# Substitutions in a minibinder against an Agaricomycetes CUB domain-containing protein

The target is a CUB domain-containing protein from Agaricomycetes.

Target sequence, possibly one domain of the protein: MILPSLSTLLFSLAALSTAVSSVSAVECAEASRFGRLEVVPSTVAPGQAFDVHANLTCAIYFEIIPTYLDYYVEVLTDNNGHEPSIYLGRRDYTYNPLSPVDTFTTSLPYGYYFNGSQYSVVLDMIYPINGTDGSTVNIVGGTQALLNVTLSS

Starting binder: MKEALRVALDANAGKKRNNLAVQLPASEVDPEELLGKEIEVEYDGKTYRFQTLASYRETDEDGEPYVVAIFKKV

The two are predicted to dock like this:
Amino acid sequence: MILPSLSTLLFSLAALSTAVSSVSAVECAEASRFGRLEVVPSTVAPGQAFDVHANLTCAIYFEIIPTYLDYYVEVLTDNNGHEPSIYLGRRDYTYNPLSPVDTFTTSLPYGYYFNGSQYSVVLDMIYPINGTDGSTVNIVGGTQALLNVTLSS
Amino acid sequence: MKEALRVALDANAGKKRNNLAVQLPASEVDPEELLGKEIEVEYDGKTYRFQTLASYRETDEDGEPYVVAIFKKV
């Protein structure tokens, strides 16, 4: 016989009490300098649509303003089978300080997916810097969001 | 607004950052009016000047609106 603990009840009640009613500082760590990526839903099957939301707040905080946003589906960790990246496409990015986001709907391609692989949607942003001779050098930086791929049995 | 910048300056005390980012109540701020403004604030005996780089509306996990603002020290 397993009884639920009082700590579990208190933890559940505490999680319901959050609200944004005051000013707070936003933390942009160096690891967040290429923004934050979210996918909805985060569990999809091949052919299923999902929304991509790239929040570029921390990229702007670090003054990283991309010109292109390239999106992929890939296995980033434990890629024992060496699965190649699946290219979703390139989006042009025009900086908008009132809406520093990239939002769109796409679908999971009918590629070959394996049970046990941990997929992610990857955003690679392309942004210019000044080279040591004053020329333009385009830098790639990126972030990712987990995507749980479900396969039909 | 000046108090929001003081909160952010205090949170970043001792850090080597030129820019600050804050969350603001959506009912208290119009992000279009904030954009591009230069704001001067006194903190810890120093005068700081900031320019608003970005200001925009967001929604938290519960669907509640807020404003994010990013300031560059000038």

Nothing here has been measured: all structures and all effects on binding are computed predictions.

## V22L

V22L may leave the binder about as potent at binding the target as the starting design. Valine 22, on the binder's first strand, only grazes target residues S24, A25 and V26, and leucine does the same. The larger side chain finds no new packing, and the starting design remains the current lead.

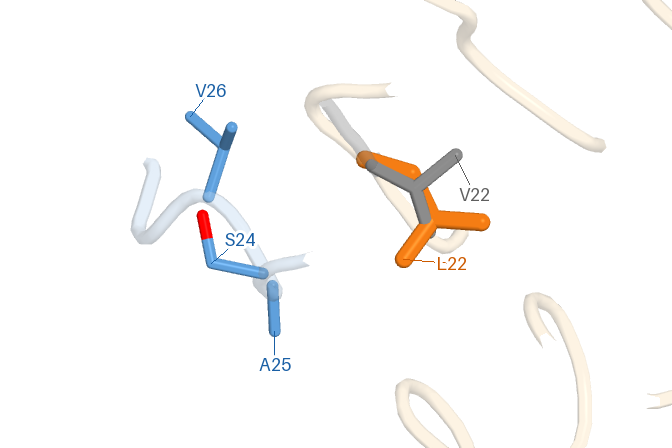
V22L beside target S24, A25 and V26, with the old side chain overlaid in gray, the new one in orange and the target's residues in blue. Throughout, dashed lines are the polar contacts of just the one model drawn; the text counts only contacts that most of the models share.

## P31Y

With P31Y, predicted binding holds roughly steady against the current lead. The proline, in a binder loop, only brushes target L98, whereas tyrosine rests against it. Elsewhere, binder Q23 loses its packing with target V26. The gain and the loss may offset each other, and the substitution is not kept.

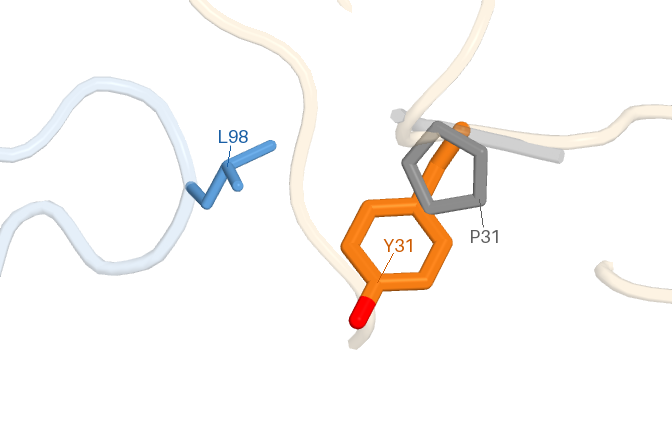
P31Y near target L98, with the old binder overlaid on the new pose.

## I70V

In the model, I70V makes the binder stickier toward the target. Isoleucine 70, on the binder's fourth strand, lies against T57, I60 and Y61 in a helical part of the target. Valine, one carbon smaller, keeps only Y61, while binder L53 and A54 now reach target I60. A plausible reading is that trimming this side chain lets the neighboring strand settle against the helix. This mutant becomes the current lead.

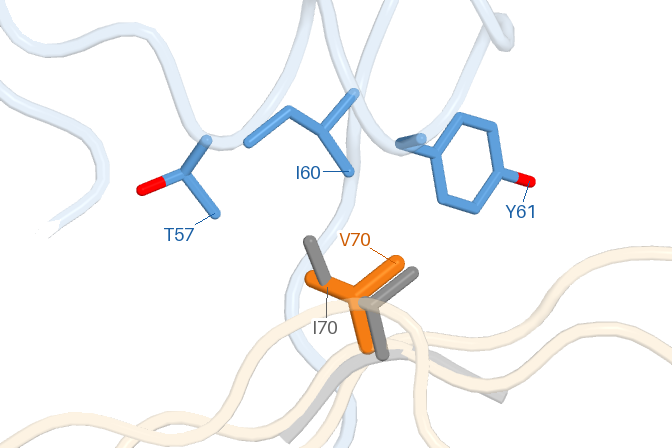
I70V with target T57, I60 and Y61.

## V70L

Introducing V70L into the current lead decreases its predicted affinity. Leucine meets target T57 and I60 in place of Y61, and binder L53 and A54 lose their contacts with target I60. Leucine has the same bulk as the original isoleucine, which supports the idea that a larger residue here holds the binder's third strand away from the helix. Valine stays.

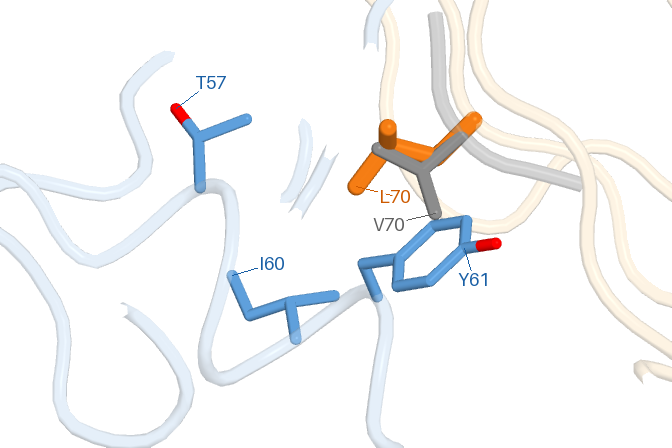
V70L with target T57, I60 and Y61.

## A21V

Carrying A21V, the binder is expected to bind less well than the current lead. Alanine 21, on the binder's first strand, forms a backbone-to-backbone hydrogen bond with target V26 and nestles against target V26 and Y61. Valine retains all of these, so the contacts do not explain the decline. Its branched side chain may crowd a space suited to a methyl group. Alanine is retained.

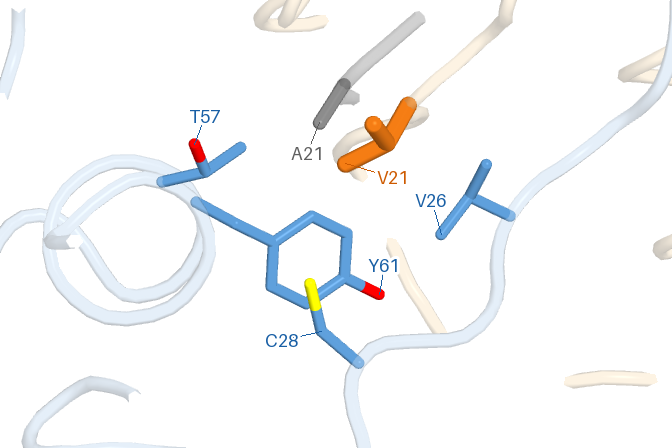
A21V among target V26, C28, T57 and Y61.

## Y56L

Predicted binding under Y56L is greatly improved. Tyrosine 56, on the binder's third strand, hydrogen-bonds to target T57 and lies against target T57, L98 and P100. Leucine keeps only P100 of these and adds target V101, while binder A54 also gains contact with P100.

The improvement comes despite losses elsewhere: the salt bridge from binder K15 to target E27, and the packing of binder A4 with target V23 and of binder Q23 with target V26. A compact aliphatic side chain may fit the nonpolar proline and valine surface well enough to outweigh them. The current lead is now Y56L/I70V.

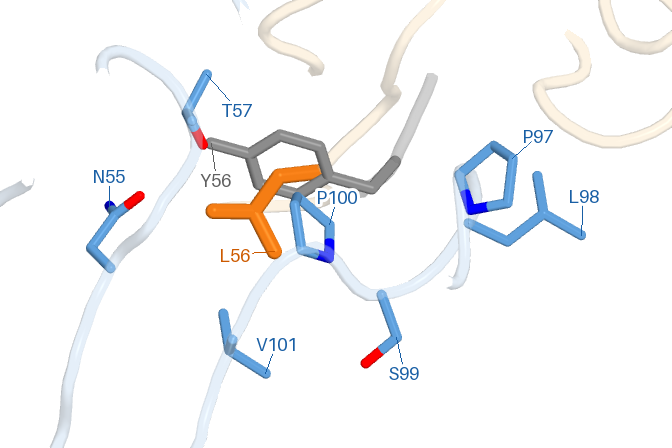
Y56L with target N55, T57 and the stretch from P97 to V101.

## K72N

K72N is predicted to make the binder far less potent at binding than the current lead. Lysine 72, on the binder's fourth strand, forms a salt bridge with target E63. Asparagine, shorter and uncharged, makes no lasting contact with the target.

Binder N19 also loses hydrogen bonds to target Y61 and E63, and binder V7 leaves target V23. New packing of binder R17 with target Y61 and of binder L24 with target V23 does not compensate. The charge pair seems to anchor this side of the interface, and lysine stays.

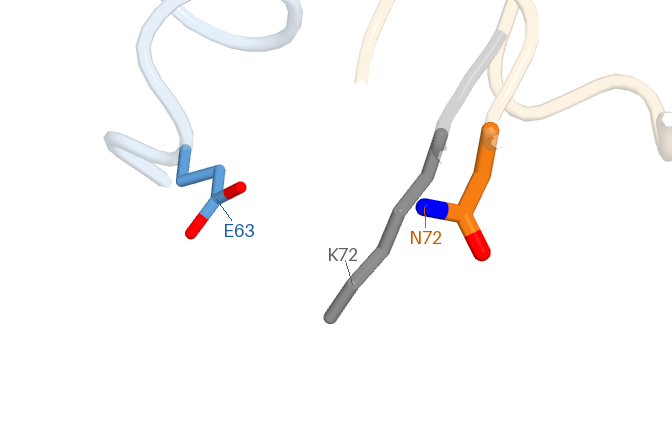
K72N near target E63.

## Q23Y

With Q23Y, modelled binding deteriorates sharply against the current lead. Glutamine 23, on the binder's first strand, shares a main-chain hydrogen bond with target S24. Tyrosine loses that bond and leans on target V26 instead. Binder V7 parts from target S24, and binder N19 loses hydrogen bonds to target Y61 and E63, although binder R17 gains packing with Y61. Accommodating the ring may pull the strand out of its pairing with the target. The substitution is dropped.

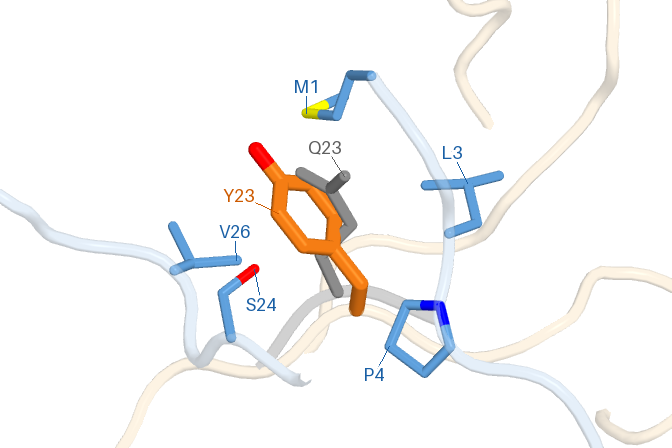
Q23Y in overlay, with target S24 and V26 as well as M1, L3 and P4.

## V7T

In the model, V7T renders the binder much less sticky toward the target. Valine 7, on the binder's first helix, sits against target V23 and S24, whereas threonine only skims target A25. Binder P25 loses contact with target S22, and the backbone of binder N19 loses its hydrogen bond to target Y61. Because threonine has nearly the shape of valine, the likely cause is the hydroxyl that replaces a methyl group at a nonpolar contact. Valine is kept.

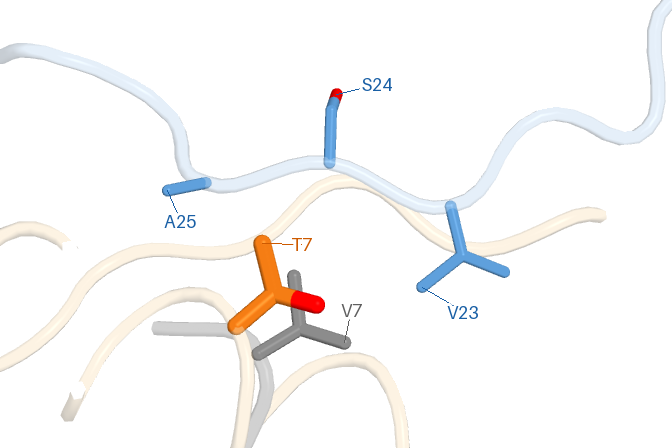
V7T beside target V23, S24 and A25.

## T52L

Introducing T52L increases the binder's predicted affinity. Threonine 52, on the binder's third strand, has no persistent contact with the target, and leucine makes only a glancing one with target L98. Binder R17 also gains a hydrogen bond to target Y61. These modest changes explain the result only in part, and leucine may act indirectly through the strand's position. The current lead becomes T52L/Y56L/I70V.

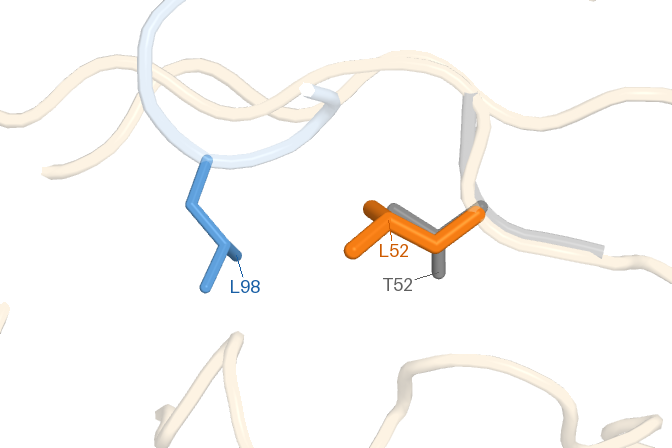
T52L near target L98, with the old binder overlaid on the new pose.

## V7M

Carrying V7M, the binder is essentially unchanged in predicted binding relative to the current lead. Methionine holds on to target V23 but lacks valine's packing with target S24. Set beside V7T, this suggests that nonpolar contact with target V23 matters more than the exact shape of the side chain. The lead keeps valine.

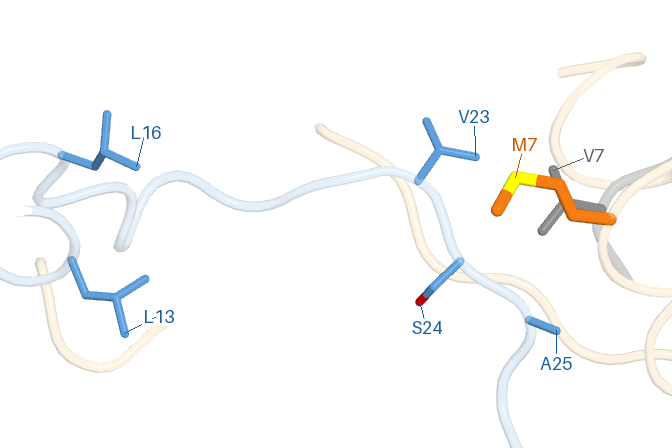
V7M with target L13, L16, V23, S24 and A25.

## N19M

Computed binding under N19M is about preserved. Asparagine 19, on the binder's first strand, rests against target Y61 and forms hydrogen bonds with it and with target E63. Methionine gives up the bonds and lies along both residues. Packing can apparently stand in for the polar network, so the N19 bonds lost in earlier mutants need not be the cause of their decline. Asparagine remains in the lead.

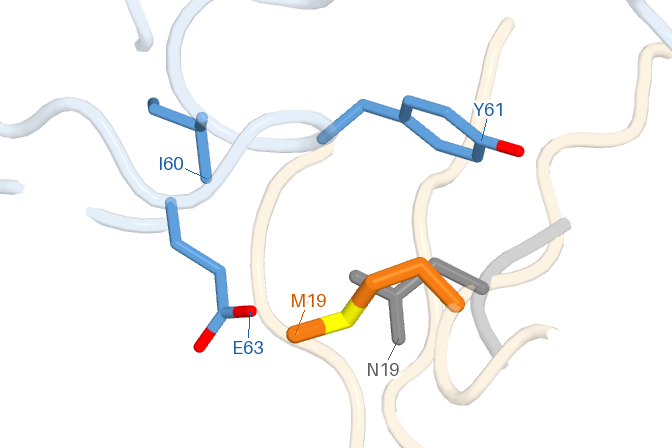
N19M beside target I60, Y61 and E63.

## E28K

E28K is expected to leave the binder about as potent at binding as the current lead. Glutamate 28, in a binder loop, has only marginal contact with target V23, and lysine has no stable partner on the target. The hydrogen bond from binder R17 to target Y61 disappears at no evident cost, which cautions against crediting that bond for the effect of T52L. The charge reversal is not adopted.

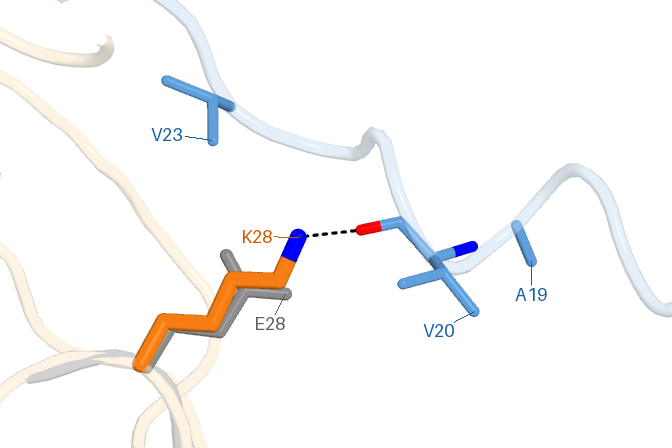
E28K near target A19, V20 and V23.

## A69L

With A69L, predicted binding stays about level with the current lead. Position 69 is on the binder's fourth strand, and neither alanine nor leucine engages the target. Side chains alternate sides along a strand, so this one probably points away from the face used by binder V70. Binder L56 loses its contact with target V101 without a clear penalty. The lead is unchanged.

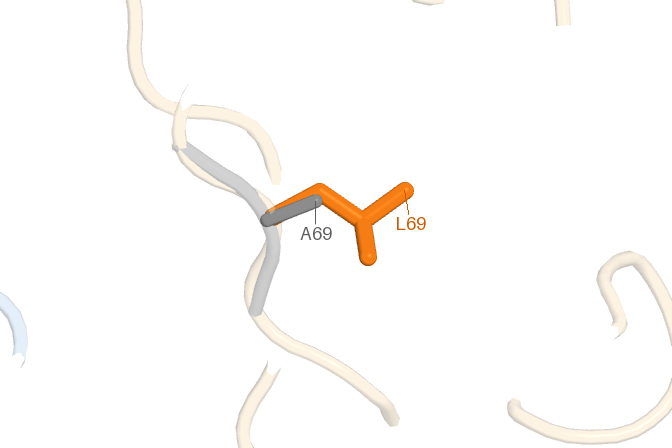
A69L, with no target residue close enough to be drawn.

## E28S

As modelled, E28S makes the binder neither noticeably more nor less sticky. Serine loses glutamate's faint contact with target V23, and the other contacts stay as they are. Acidic, basic and small polar residues all fare alike here, suggesting that this loop position contributes little to the interface. Glutamate stays.

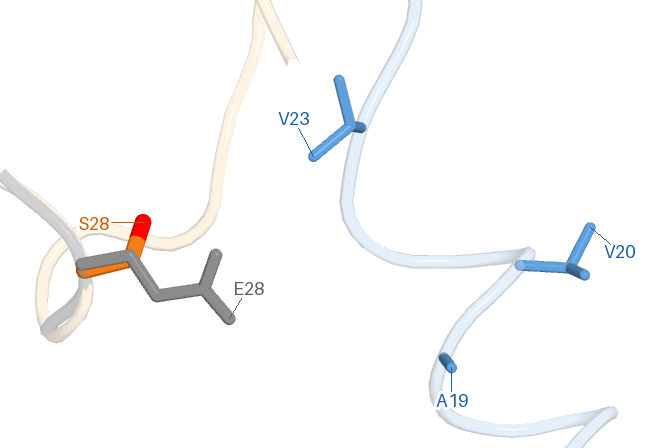
E28S near target A19, V20 and V23.

## A21S

Introducing A21S lowers predicted affinity relative to the current lead. Serine preserves alanine's backbone hydrogen bond and packing with target V26 and adds contact with target Y61, while binder A4 gains contact with target V23. The contacts alone again fail to explain the result. Burying a hydroxyl may be costly, and serine, like valine, may simply be too large for the site. Alanine is retained.

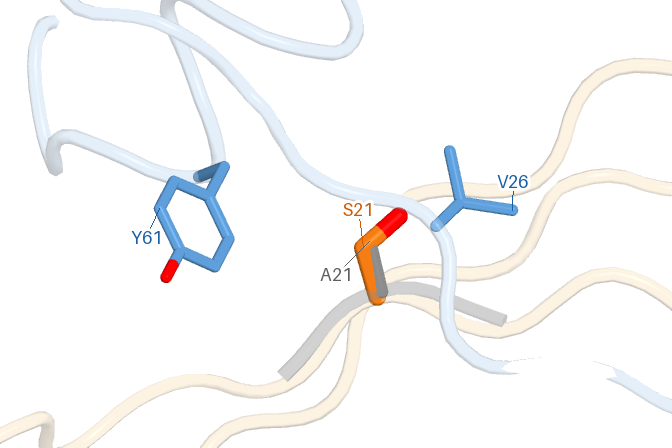
A21S with target V26 and Y61.

## V68L

Carrying V68L, the binder is impaired in computed binding compared with the current lead. Valine 68, on the binder's fourth strand, contacts target V26. Leucine keeps that contact and extends to target T57, and binder R17 gains packing with target Y61. However, binder V7 loses target S24, and binder N19 loses its hydrogen bond to target E63. Added bulk near the target helix may displace contacts elsewhere. The substitution is not carried forward.

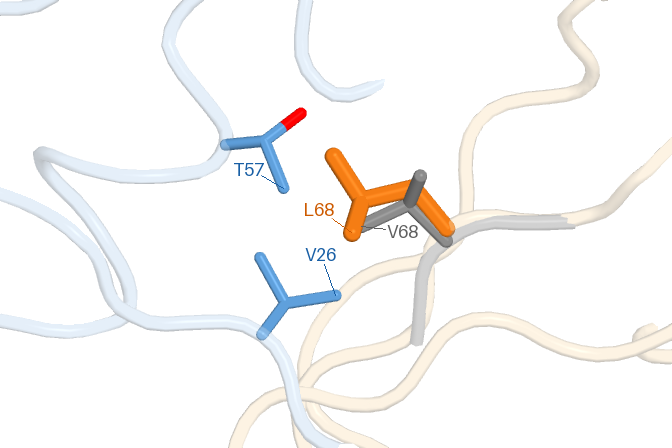
V68L with target V26 and T57.

## V70L

Predicted binding under V70L, this time made in the T52L/Y56L/I70V lead, is again impaired. Leucine now keeps valine's contact with target Y61 and adds target T57 and I60, with nothing lost elsewhere. Missing contacts therefore cannot account for this decline. Crowding against the helix is an inference that fits both leucine mutants and the original isoleucine. Valine stays.

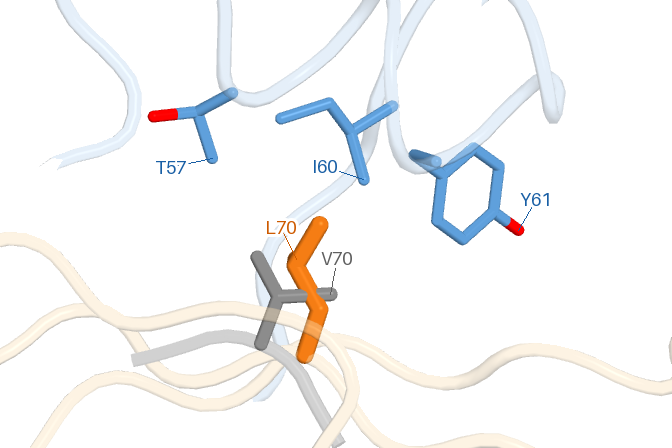
V70L beside target T57, I60 and Y61.

## The final design and what the target favors

The best design overall is T52L/Y56L/I70V. It is predicted to bind far better than the starting design, and its interface is modelled with confidence.

Final binder: MKEALRVALDANAGKKRNNLAVQLPASEVDPEELLGKEIEVEYDGKTYRFQLLASLRETDEDGEPYVVAVFKKV

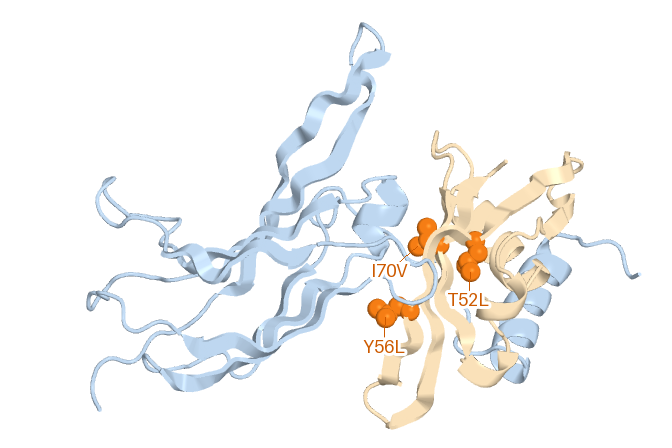
The whole final complex, with the target in pale blue, the binder in pale orange and the side chains of T52L/Y56L/I70V as orange spheres.

Along the target loop from S22 to V26, the predictions favor backbone pairing flanked by nonpolar side chains. Binder A21 and Q23 hydrogen-bond to the backbone of target V26 and S24, with binder V7, P25 and V68 packed alongside. Position 21 does better as alanine than as valine or serine. Position 7 accepts valine or methionine, while threonine there and tyrosine at position 23 carry large predicted penalties.

Against the target helix bearing T57, I60 and Y61, the predictions favor compact hydrophobic residues. Valine beats leucine at binder positions 68 and 70, and isoleucine at 70, even though the larger residues touch more of the target. Binder K72 is worth preserving for its salt bridge with target E63, whereas position 19 serves about equally as hydrogen-bonding asparagine or nonpolar methionine.

At the target stretch from Y95 to V101, binder L53 and S55 supply backbone hydrogen bonds, and binder E32, L35, A54 and L56 supply packing. Leucine in place of tyrosine at position 56 gives the largest predicted gain, and leucine at 52 helps for less certain reasons. The substitutions tried at binder positions 22, 28, 31 and 69 make little difference. Overall, the predictions favor keeping the backbone pairing and the salt bridge to target E63, and avoiding extra bulk or hydroxyl groups at the close nonpolar contacts.